# Editing an antibody Fv against a heavy-metal-associated domain protein

The target was a heavy-metal-associated domain-containing protein from Streptomycetaceae, possibly a single domain of a larger chain. The modelled site covered one face of a helix, the loop after it and the adjoining strand, with other loops at the rim.

Target sequence: MSCCSTDGNCSTATATPTGDDGTTSVYTVSGMTCGHCKATLTREIGALDGVLAVDVDLDSGRVAVTTAGEADDALIAKTVDEAGYELTGRTA

Starting Fv: VH: EVQLVESGGVLVKPGGSLKLSCAASGFTFSEYPMSWVRQTPEKRLEWVATISQSGKNIYYTDDVKGRFTVSRDNARNNLFLQMSHLRSEDTGIYYCSRSLTFLTFEFWGRGTTLTVSS VL: DIQMTQSPTSLSVSVGETVTITCRISENVNNRVAWYQQKEGKSPQLLVYAADLLADGVPSRFSGSGSGTQYSLKINSLQSEDFGNYYCQHDYGGTATFGGGTKVEIK

Folding the sequences together gives this model.
């Protein structure tokens, strides 16, 4: 029964975390209106040590950051500010 | 100017061990996550492992866990993959990659070929 | 396991035509999709990440789109240097998984 009759059981759908090797924090960021904003934030936040994923949602103005452990809100805010945007809050 | 040069791929018998190396240049090595991605003879791409900038966060694809160990030497700009209990399914071209984000592979080396066969 | 189906497996096109390659994924992967090009005898190169962002140096004739469970790579006005293999990839769930590839041949 190594075949994938259900999700993932033949290939070790094992401990594939849904971000669970990390913690996802959701920030609101003002000034994001275009794909350039998305590219800049994805690269710059994604380059921080311990960041596992960055998901920028231009429609809602939210940035979800998955980190290996507790997020460094101050460092993320600084990175957003240096990119030319403003972190205005954290919704999760 | 980013250069990634893999080495160490050879013919190995099943059950054997091997260490691959990747020499990095043209960028500040310690600032980027680094990855190993392999390509099978059937041309499928398979992610193998990723190691964070400091080396503190390490992730493997499931079928290599317990057999492969990724490590990095930030002082010498080297990435390594220590492999043991090799199987024929491990045959392929092994690429060293500098990640754009943790599991997005921006720059790729030329690859080194591992063959696991009797 | 999250399943990926990349289509078509291959296609033959003339220079100047528009090509669309599709990647269908069994679960919503929240736009965590990348596309790679591999020319014959060469290493892969990143084309698109985060579903629709072009990597540095990638010509604007390439574009990515999609959401949820379906993503596409489009090549407008295909050039002779665009032949090769194309792969989609997601990184949802803490692992990276590639599609089976699409061979694009120039007529």
């Amino acid at each position: 029964m190594s075949c994938c009759s259900t999700d993932g059981n033949c290939s070790t759908a094992t401990a594939t975390p849904t971000g669970d090797d990390g913690t996802t924090s959701v920030y609101t960021v003002s000034g994001m209106t275009c794909g350039h904003c998305k590219a800049t934030l994805t690269r710059e936040i994604g380059a921080l040590d311990g960041v596992l994923a960055v998901d920028v949602d231009l429609d809602s103005g939210r940035v979800a950051v998955t980190t290996a452990g507790e997020a460094d809100d101050a460092l993320i805010a600084k990175t957003v500010d240096e990119a030319g945007y403003e972190l205005t809050g954290r919704t999760a | 100017e980013v250069q990634l040069v893999e080495s160490g791929g050879v013919l190995v018998k099943p059950g054997g061990s091997l260490k691959l190396s990747c020499a990095a240049s043209g960028f500040t090595f310690s600032e980027y996550p680094m990855s190993w991605v392999r390509q099978t003879p059937e041309k499928r791409l398979e992610w193998v492992a990723t190691i964070s900038q400091s080396g503190k966060n390490i992730y493997y694809t499931d079928d290599v866990k317990g057999r492969f160990t990724v490590s990095r030497d930030n002082a010498r700009n080297n990435l390594f993959l220590q492999m043991s209990h090799l199987r024929s399914e491990d045959t392929g071209i092994y690429y060293c990659s500098r990640s754009l984000t943790f599991l997005t592979f921006e720059f790729w080396g030329r690859g080194t070929t591992l063959t696991v066969s009797s | 396991d999250i399943q990926m189906t990349q289509s078509p497996t291959s296609l033959s096109v003339s220079v100047g035509e528009t090509v669309t390659i599709t990647c269908r994924i069994s679960e919503n992967v929240n736009n965590r999709v990348a596309w790679y090009q591999q020319k014959e005898g060469k290493s892969p190169q990143l084309l698109v990440y985060a579903a629709d962002l072009l990597a540095d140096g990638v010509p604007s004739r390439f574009s990515g789109s999609g959401s949820g469970t379906q993503y596409s790579l489009k090549i407008n006005s295909l050039q002779s240097e665009d032949f090769g293999n194309y792969y989609c990839q997601h990184d949802y769930g803490g692992t990276a998984t590639f599609g089976g590839g699409t061979k694009v041949e120039i007529k």

Each edit was judged by how a structure prediction rated the interface, so all structures and outcomes here were computed rather than measured.

Binder residues are labelled heavy or light, and unlabelled residues belong to the target. Numbering is sequential along each chain and follows no antibody scheme. Each variant was built on and compared with the template, meaning the best design up to that point.

## Variant 1: heavy N57T/S99N

Heavy Asn57 in CDR-H2 only grazed Asp49, Gly50 and Ala68, while heavy Ser99 in CDR-H3 had no stable target contact. The modelled interface improved, and this variant became the template.

Heavy Thr57 rested against Ala68, and heavy Asn99 still lacked a steady partner. In the shifted pose, the backbone of heavy Gln53 hydrogen-bonded to Asp49 and heavy Tyr59 met Asp20. Threonine's methyl group may have suited the small, nonpolar alanine, but neither edit was tested alone.

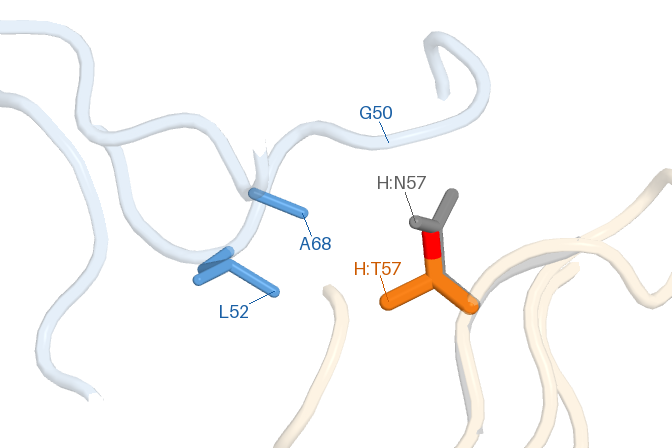
Heavy N57T is shown near Gly50, Leu52 and Ala68, with the old binder laid onto the new pose, the old side chain gray, the new one orange and target residues blue. In every panel, a dashed line is a polar contact in that particular model; some don't hold up in repeat predictions, and the text doesn't count them.

## Variant 2: light L53Y

Light Leu53 in CDR-L2 lay against Lys38 and Ala39 on the helix. Tyrosine here was strongly disfavored by the calculation.

The ring touched His36 and Ala39, and the pose moved. Light Tyr49 left Thr42, and the backbones of light Ala50 and heavy Gln53 lost their hydrogen bonds to Lys38 and Asp49, respectively. The ring was probably too bulky to sit where leucine had.

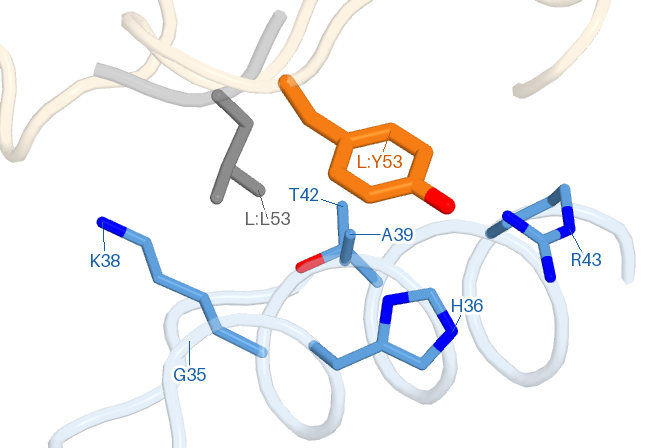
Light L53Y is shown with target His36, Lys38, Ala39 and Thr42.

## Variant 3: heavy F102W / light D52Q

Heavy Phe102 in CDR-H3 leaned on Leu52, and light Asp52 in CDR-L2 formed a salt bridge with Lys38. The modelled interface deteriorated sharply.

Heavy Trp102 still reached Leu52, but light Gln52 hardly met Lys38. As the pose shifted, light Ala50 lost its bond to Lys38 and heavy Tyr59 its packing against Asp20. Losing the charge pair was a plausible cause, although the larger ring may also have contributed.

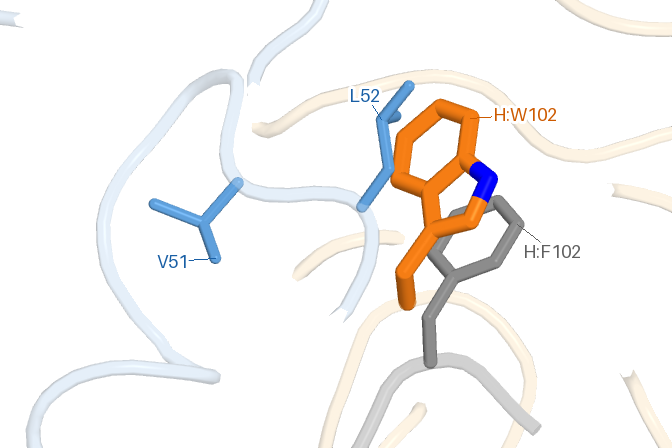
Heavy F102W is shown beside target Val51 and Leu52.

## Variant 4: light N30Y/L53D

Light Asn30 in CDR-L1 brushed Asp55, while light Leu53 covered Lys38 and Ala39. Together the edits were predicted to be very harmful.

Light Tyr30 remained marginal. Light Asp53 kept the Ala39 contact and formed a salt bridge with Lys38, yet the pose shifted and heavy Tyr59 stopped packing against Asp20. Lys38 already had an acidic partner, so a second may have been poor compensation for leucine's nonpolar surface. The tyrosine's share was unknown.

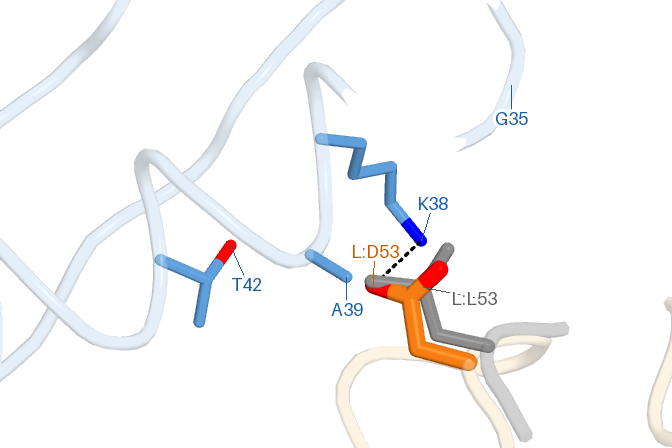
Light L53D is shown with target Gly35, Lys38, Ala39 and Thr42.

## Variant 5: heavy T101H / light Y49I

Both original residues lay on the helix, heavy Thr101 of CDR-H3 against Gly46 and the framework residue light Tyr49 against Thr42. The pair was predicted to impair binding severely.

No reliable pose emerged, so new contacts could not be assigned. Histidine may have crowded the close approach that glycine allows, or isoleucine may have lacked the reach of the tyrosine ring.

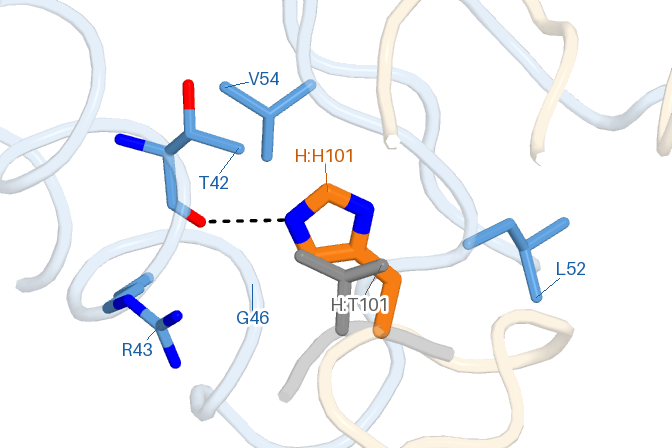
Heavy T101H is shown near target Thr42, Arg43 and Gly46.

## Variant 6: heavy S54G / light R32K

Heavy Ser54 in CDR-H2 hydrogen-bonded to Asp49 through both backbone and side chain. Light Arg32 in CDR-L1 made a salt bridge with Asp55 and a hydrogen bond to Thr66. The calculation heavily disfavored this variant.

Heavy Gly54 kept only the backbone bond, and light Lys32 settled against Ala53 without either polar contact. The pose shifted, and heavy Gln53 lost its backbone bond to Asp49. Lysine preserved the charge but apparently could not reproduce arginine's branched hydrogen bonding, though the missing serine hydroxyl could also have mattered.

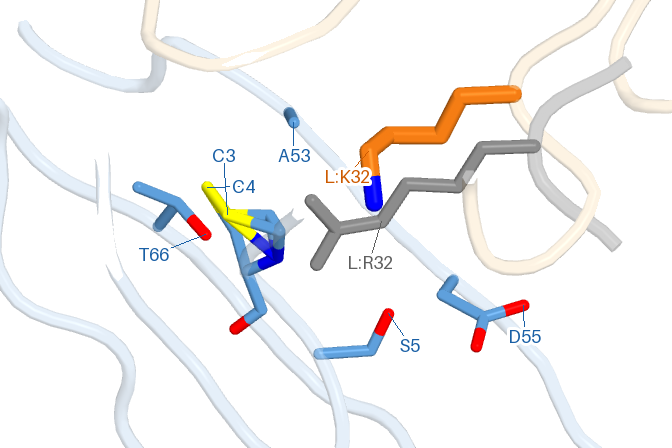
Light R32K is shown with target Ala53, Asp55 and Thr66.

## Variant 7: heavy S52N / light D52N

Heavy Ser52 in CDR-H2 donated a hydrogen bond to Asp49, and light Asp52 paired with Lys38. With asparagine at both positions, the modelled interface deteriorated greatly.

The binder could not be placed with confidence. Asparagine resembles aspartate in shape but cannot form a salt bridge, and it needs more room than serine, so either edit could have been responsible.

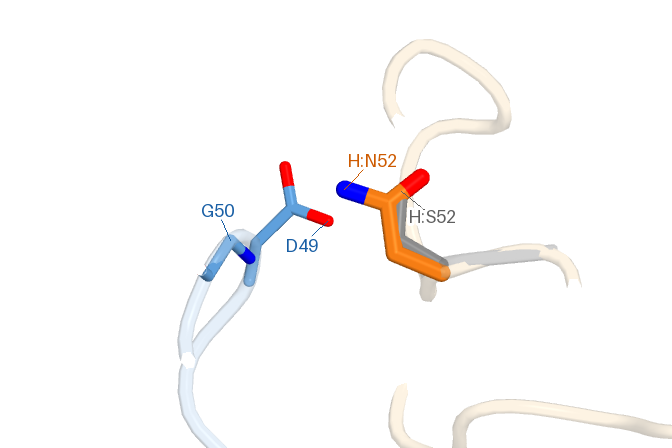
Heavy S52N is shown near target Asp49 and Gly50, with the variant laid onto the template's pose.

## Variant 8: heavy Y59H / light L53I

Heavy Tyr59 in CDR-H2 touched Asp20 and Leu52 and hydrogen-bonded to the Asp20 backbone. Light Leu53 sat on Lys38 and Ala39. The edits were predicted to be harmless but offered no clear gain, so the template stayed.

Despite a shift in pose, heavy His59 retained Leu52 and light Ile53 retained both helix contacts. The links to Asp20 disappeared, suggesting that they mattered less than keeping a ring on Leu52 and an aliphatic group on the helix.

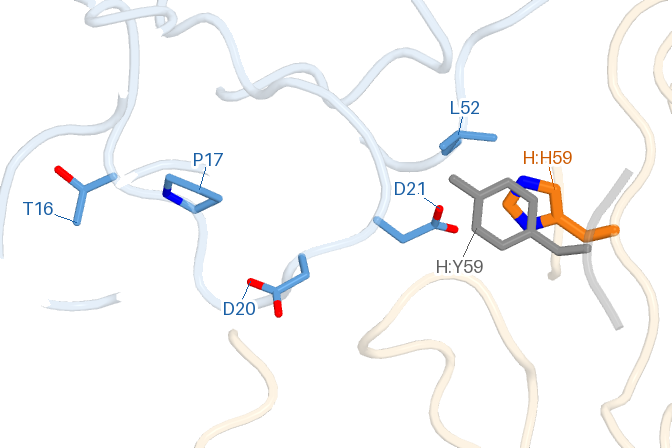
Heavy Y59H is shown with target Asp20, Asp21 and Leu52.

## Variant 9: heavy S52G/L100G

Heavy Ser52 bonded to Asp49, while heavy Leu100 in CDR-H3 lay along Arg43. Two glycines were predicted to impair binding badly.

The pose was too uncertain to interpret. Removing both side chains presumably sacrificed their contacts and may also have loosened the two loops.

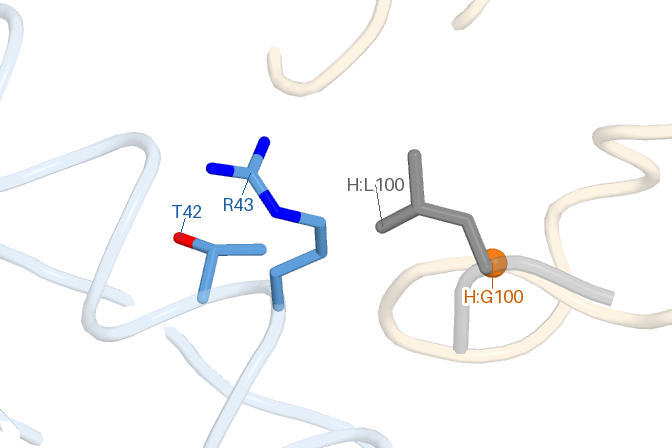
Heavy L100G is shown near target Thr42 and Arg43, with the variant laid onto the template's pose.

## Variant 10: heavy Y59A/L100S

Heavy Tyr59 spanned Asp20 and Leu52, and heavy Leu100 contacted Arg43. Shrinking both was strongly disfavored by the calculation.

Heavy Ala59 made no lasting contact, and heavy Ser100 merely skimmed Gly46 and Ala47. The pose moved, costing heavy Ser54 its backbone bond to Asp49. Unlike histidine in variant 8, alanine could not reach Leu52, and lost packing at one or both positions was the likely explanation.

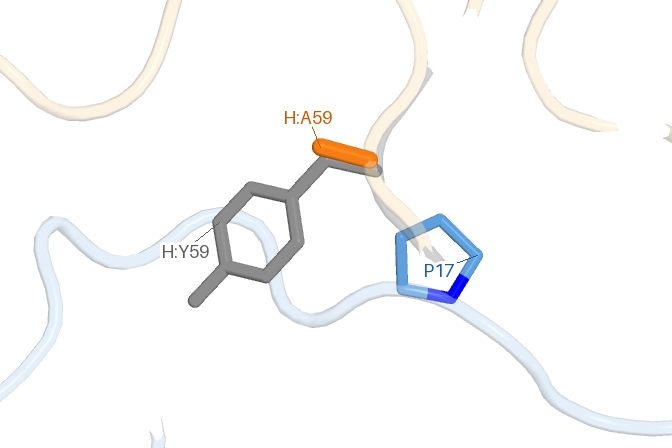
Heavy Y59A is shown with target Pro17, with the old binder laid onto the new pose.

## Variant 11: heavy Q53R

Heavy Gln53 in CDR-H2 hydrogen-bonded to the Ala47 backbone and lay against Asp49, to which its own backbone also bonded. Arginine was predicted to improve binding and was carried into the template.

Heavy Arg53 kept the Ala47 bond and packed against both Ala47 and Asp49, though the backbone bond to Asp49 lapsed and heavy Thr57 lost its packing with Ala68. Heavy Pro33 now met Ala47, heavy Thr101 met Thr42, and heavy Phe102 formed a main-chain hydrogen bond with the Gly46 backbone. The long, positive side chain probably suited this acidic loop and helped seat the heavy chain on the helix.

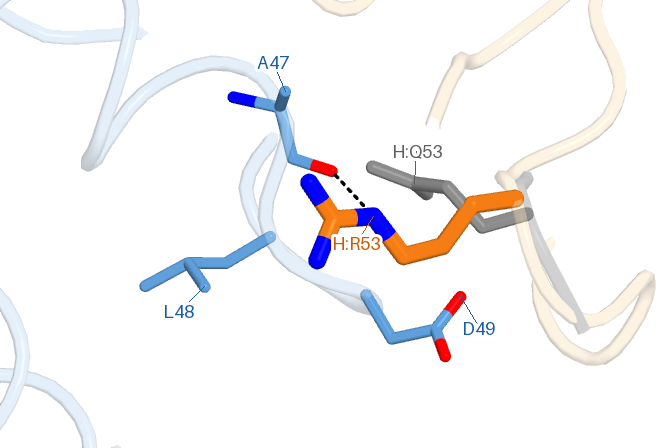
Heavy Q53R is shown with target Ala47, Leu48 and Asp49, with the old binder laid onto the new pose.

## Variant 12: heavy S54A/Y59W

In the new template, heavy Ser54 still bonded to Asp49 through backbone and hydroxyl, and heavy Tyr59 touched Asp20 and Leu52. This combination was predicted to be very harmful.

Heavy Ala54 retained only the backbone bond, while heavy Trp59 contacted Asp21 and Leu52. The altered pose brought heavy Lys56 against Asp49 but broke the bond between heavy Phe102 and Gly46. The lost hydroxyl, the larger ring or both may have unseated the heavy chain.

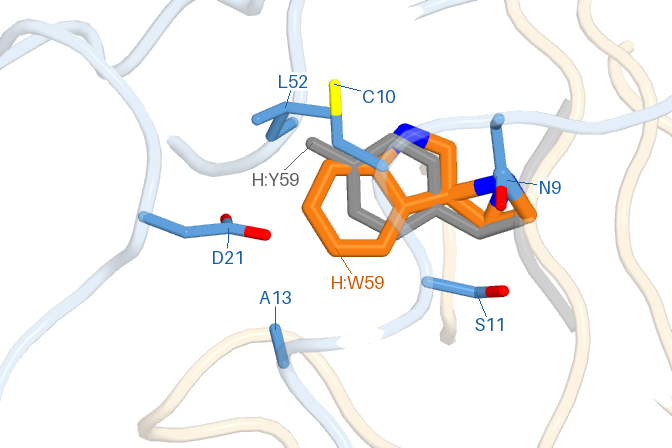
Heavy Y59W is shown near target Asp21 and Leu52, with the old binder laid onto the new pose.

## Variant 13: heavy S54D / light Y92P

Heavy Ser54 was hydrogen-bonded to Asp49, whereas light Tyr92 in CDR-L3 had no consistent target contact. The calculation favored the pair, and both edits entered the template.

Heavy Asp54 kept the backbone bond and pressed against Asp49, bringing like charges together. In the shifted pose, heavy Ser52 lost its Asp49 bond, but heavy Arg53 gained a salt bridge to Asp49 and contact with Leu48, and light Arg32 added packing against Asp55. Those gains may have outweighed the repulsion. Proline could also have acted indirectly through loop shape, so neither edit could take the credit.

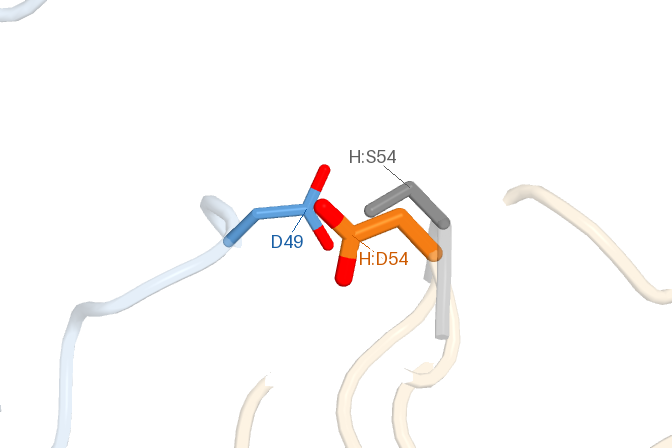
Heavy S54D is shown beside target Asp49.

## Variant 14: heavy T57S / light D52W

Heavy Thr57 by now only brushed Gly50, Leu52 and Ala68, while light Asp52 still paired with Lys38. The modelled interface deteriorated, and the edits were dropped.

Heavy Ser57 stayed peripheral. Light Trp52 spread over Gly35, Lys38 and Leu58, and the pose moved so that light Leu53 also reached Gly35. The added packing apparently did not repay the loss of the salt bridge and of light Ala50's backbone bond to Lys38, although a cost from serine was not excluded.

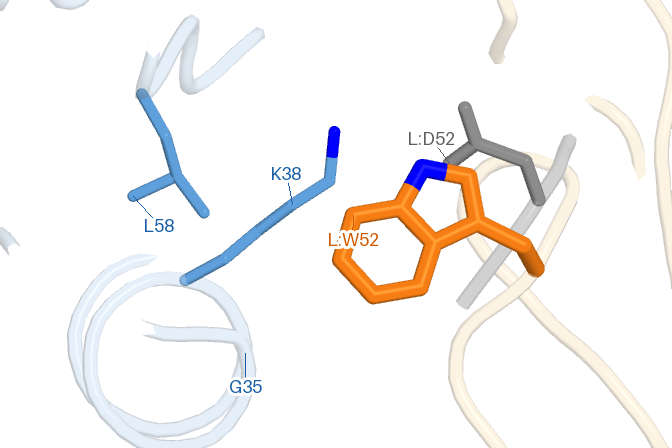
Light D52W is shown with target Gly35, Lys38 and Leu58.

## Variant 15: heavy L100M/F102W

Heavy Leu100 rested on Arg43, and heavy Phe102 combined Leu52 packing with its main-chain bond to Gly46. The replacements were predicted to impair binding greatly.

Both new residues kept those contacts, and only heavy Tyr59's packing against Asp20 was lost, so the contacts did not explain so large a drop. Heavy F102W had now appeared in two strongly disfavored variants, which cast suspicion on it without isolating it.

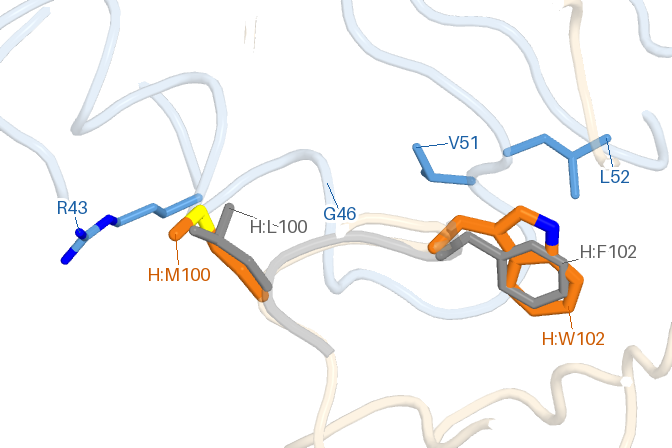
Heavy L100M/F102W is shown with target Arg43, Gly46, Val51 and Leu52, with the old binder laid onto the new pose.

## Variant 16: heavy R53I/F102V

Heavy Arg53 engaged Ala47 through Asp49 with packing, hydrogen bonds and a salt bridge, while heavy Phe102 held Gly46 and Leu52. The calculation strongly disfavored the variant.

It gave no trustworthy pose. Isoleucine could not supply arginine's charge or side-chain hydrogen bonds, and valine may have been too short to reach Leu52.

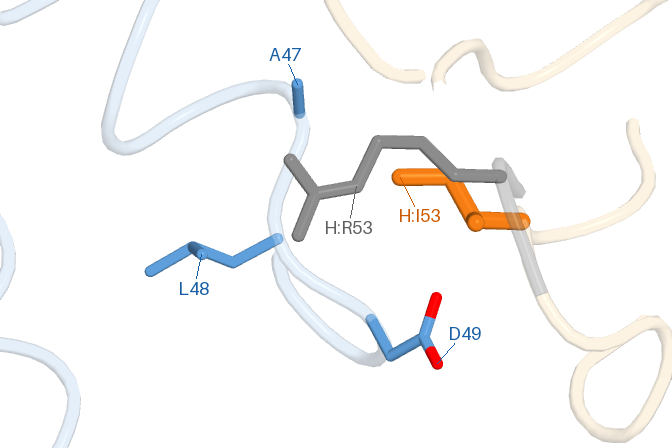
Heavy R53I is shown with target Ala47, Leu48 and Asp49.

## The resulting design and the target's preferences

Variant 13 was the best design overall, carrying heavy Q53R/S54D/N57T/S99N and light Y92P. Its interface was modelled with confidence, and the calculation favored it over the starting Fv by a wide margin.

Final Fv: VH: EVQLVESGGVLVKPGGSLKLSCAASGFTFSEYPMSWVRQTPEKRLEWVATISRDGKTIYYTDDVKGRFTVSRDNARNNLFLQMSHLRSEDTGIYYCSRNLTFLTFEFWGRGTTLTVSS VL: DIQMTQSPTSLSVSVGETVTITCRISENVNNRVAWYQQKEGKSPQLLVYAADLLADGVPSRFSGSGSGTQYSLKINSLQSEDFGNYYCQHDPGGTATFGGGTKVEIK

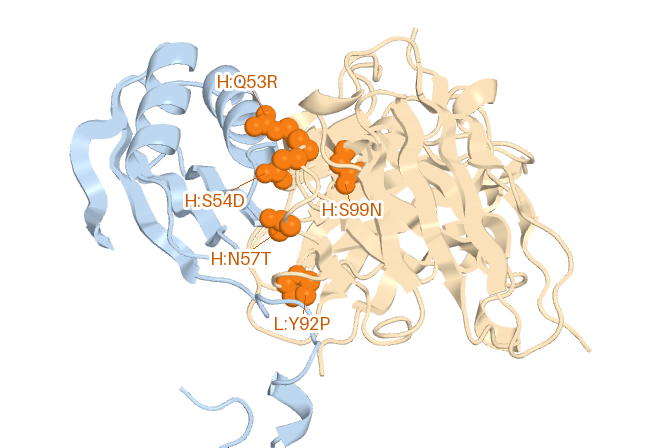
The whole final complex is shown with the target pale blue, the binder pale orange and side chains that differ from the start as orange spheres.

Along the helix, the predictions favored acidic partners for the basic residues, with leucine-sized packing beside them. Light Asp52 and light Leu53 served Lys38, while light Asp56, heavy Glu106 and heavy Leu100 surrounded Arg43. Light Tyr49 and heavy Thr101 covered Thr42. The two acids at Arg43 were never edited, so their importance rested on contacts alone.

At the loop from Ala47 to Asp49, the predictions favored a long, positive side chain, and heavy Arg53 was the only gain traced to a single edit. Heavy position 54 fared best in designs with a small polar residue, serine or aspartate. On the strand, the favored designs placed moderate-sized rings against Leu52, using heavy Phe102 and tyrosine or histidine at heavy 59, and paired light Arg32 with Asp55.

The clearest thing to avoid was tyrosine at light 53. On the weaker evidence of paired edits, the predictions also argued against neutralizing light Asp52, replacing either interface arginine, trimming the packing residues to small ones, or introducing tryptophan at heavy 59 or heavy 102.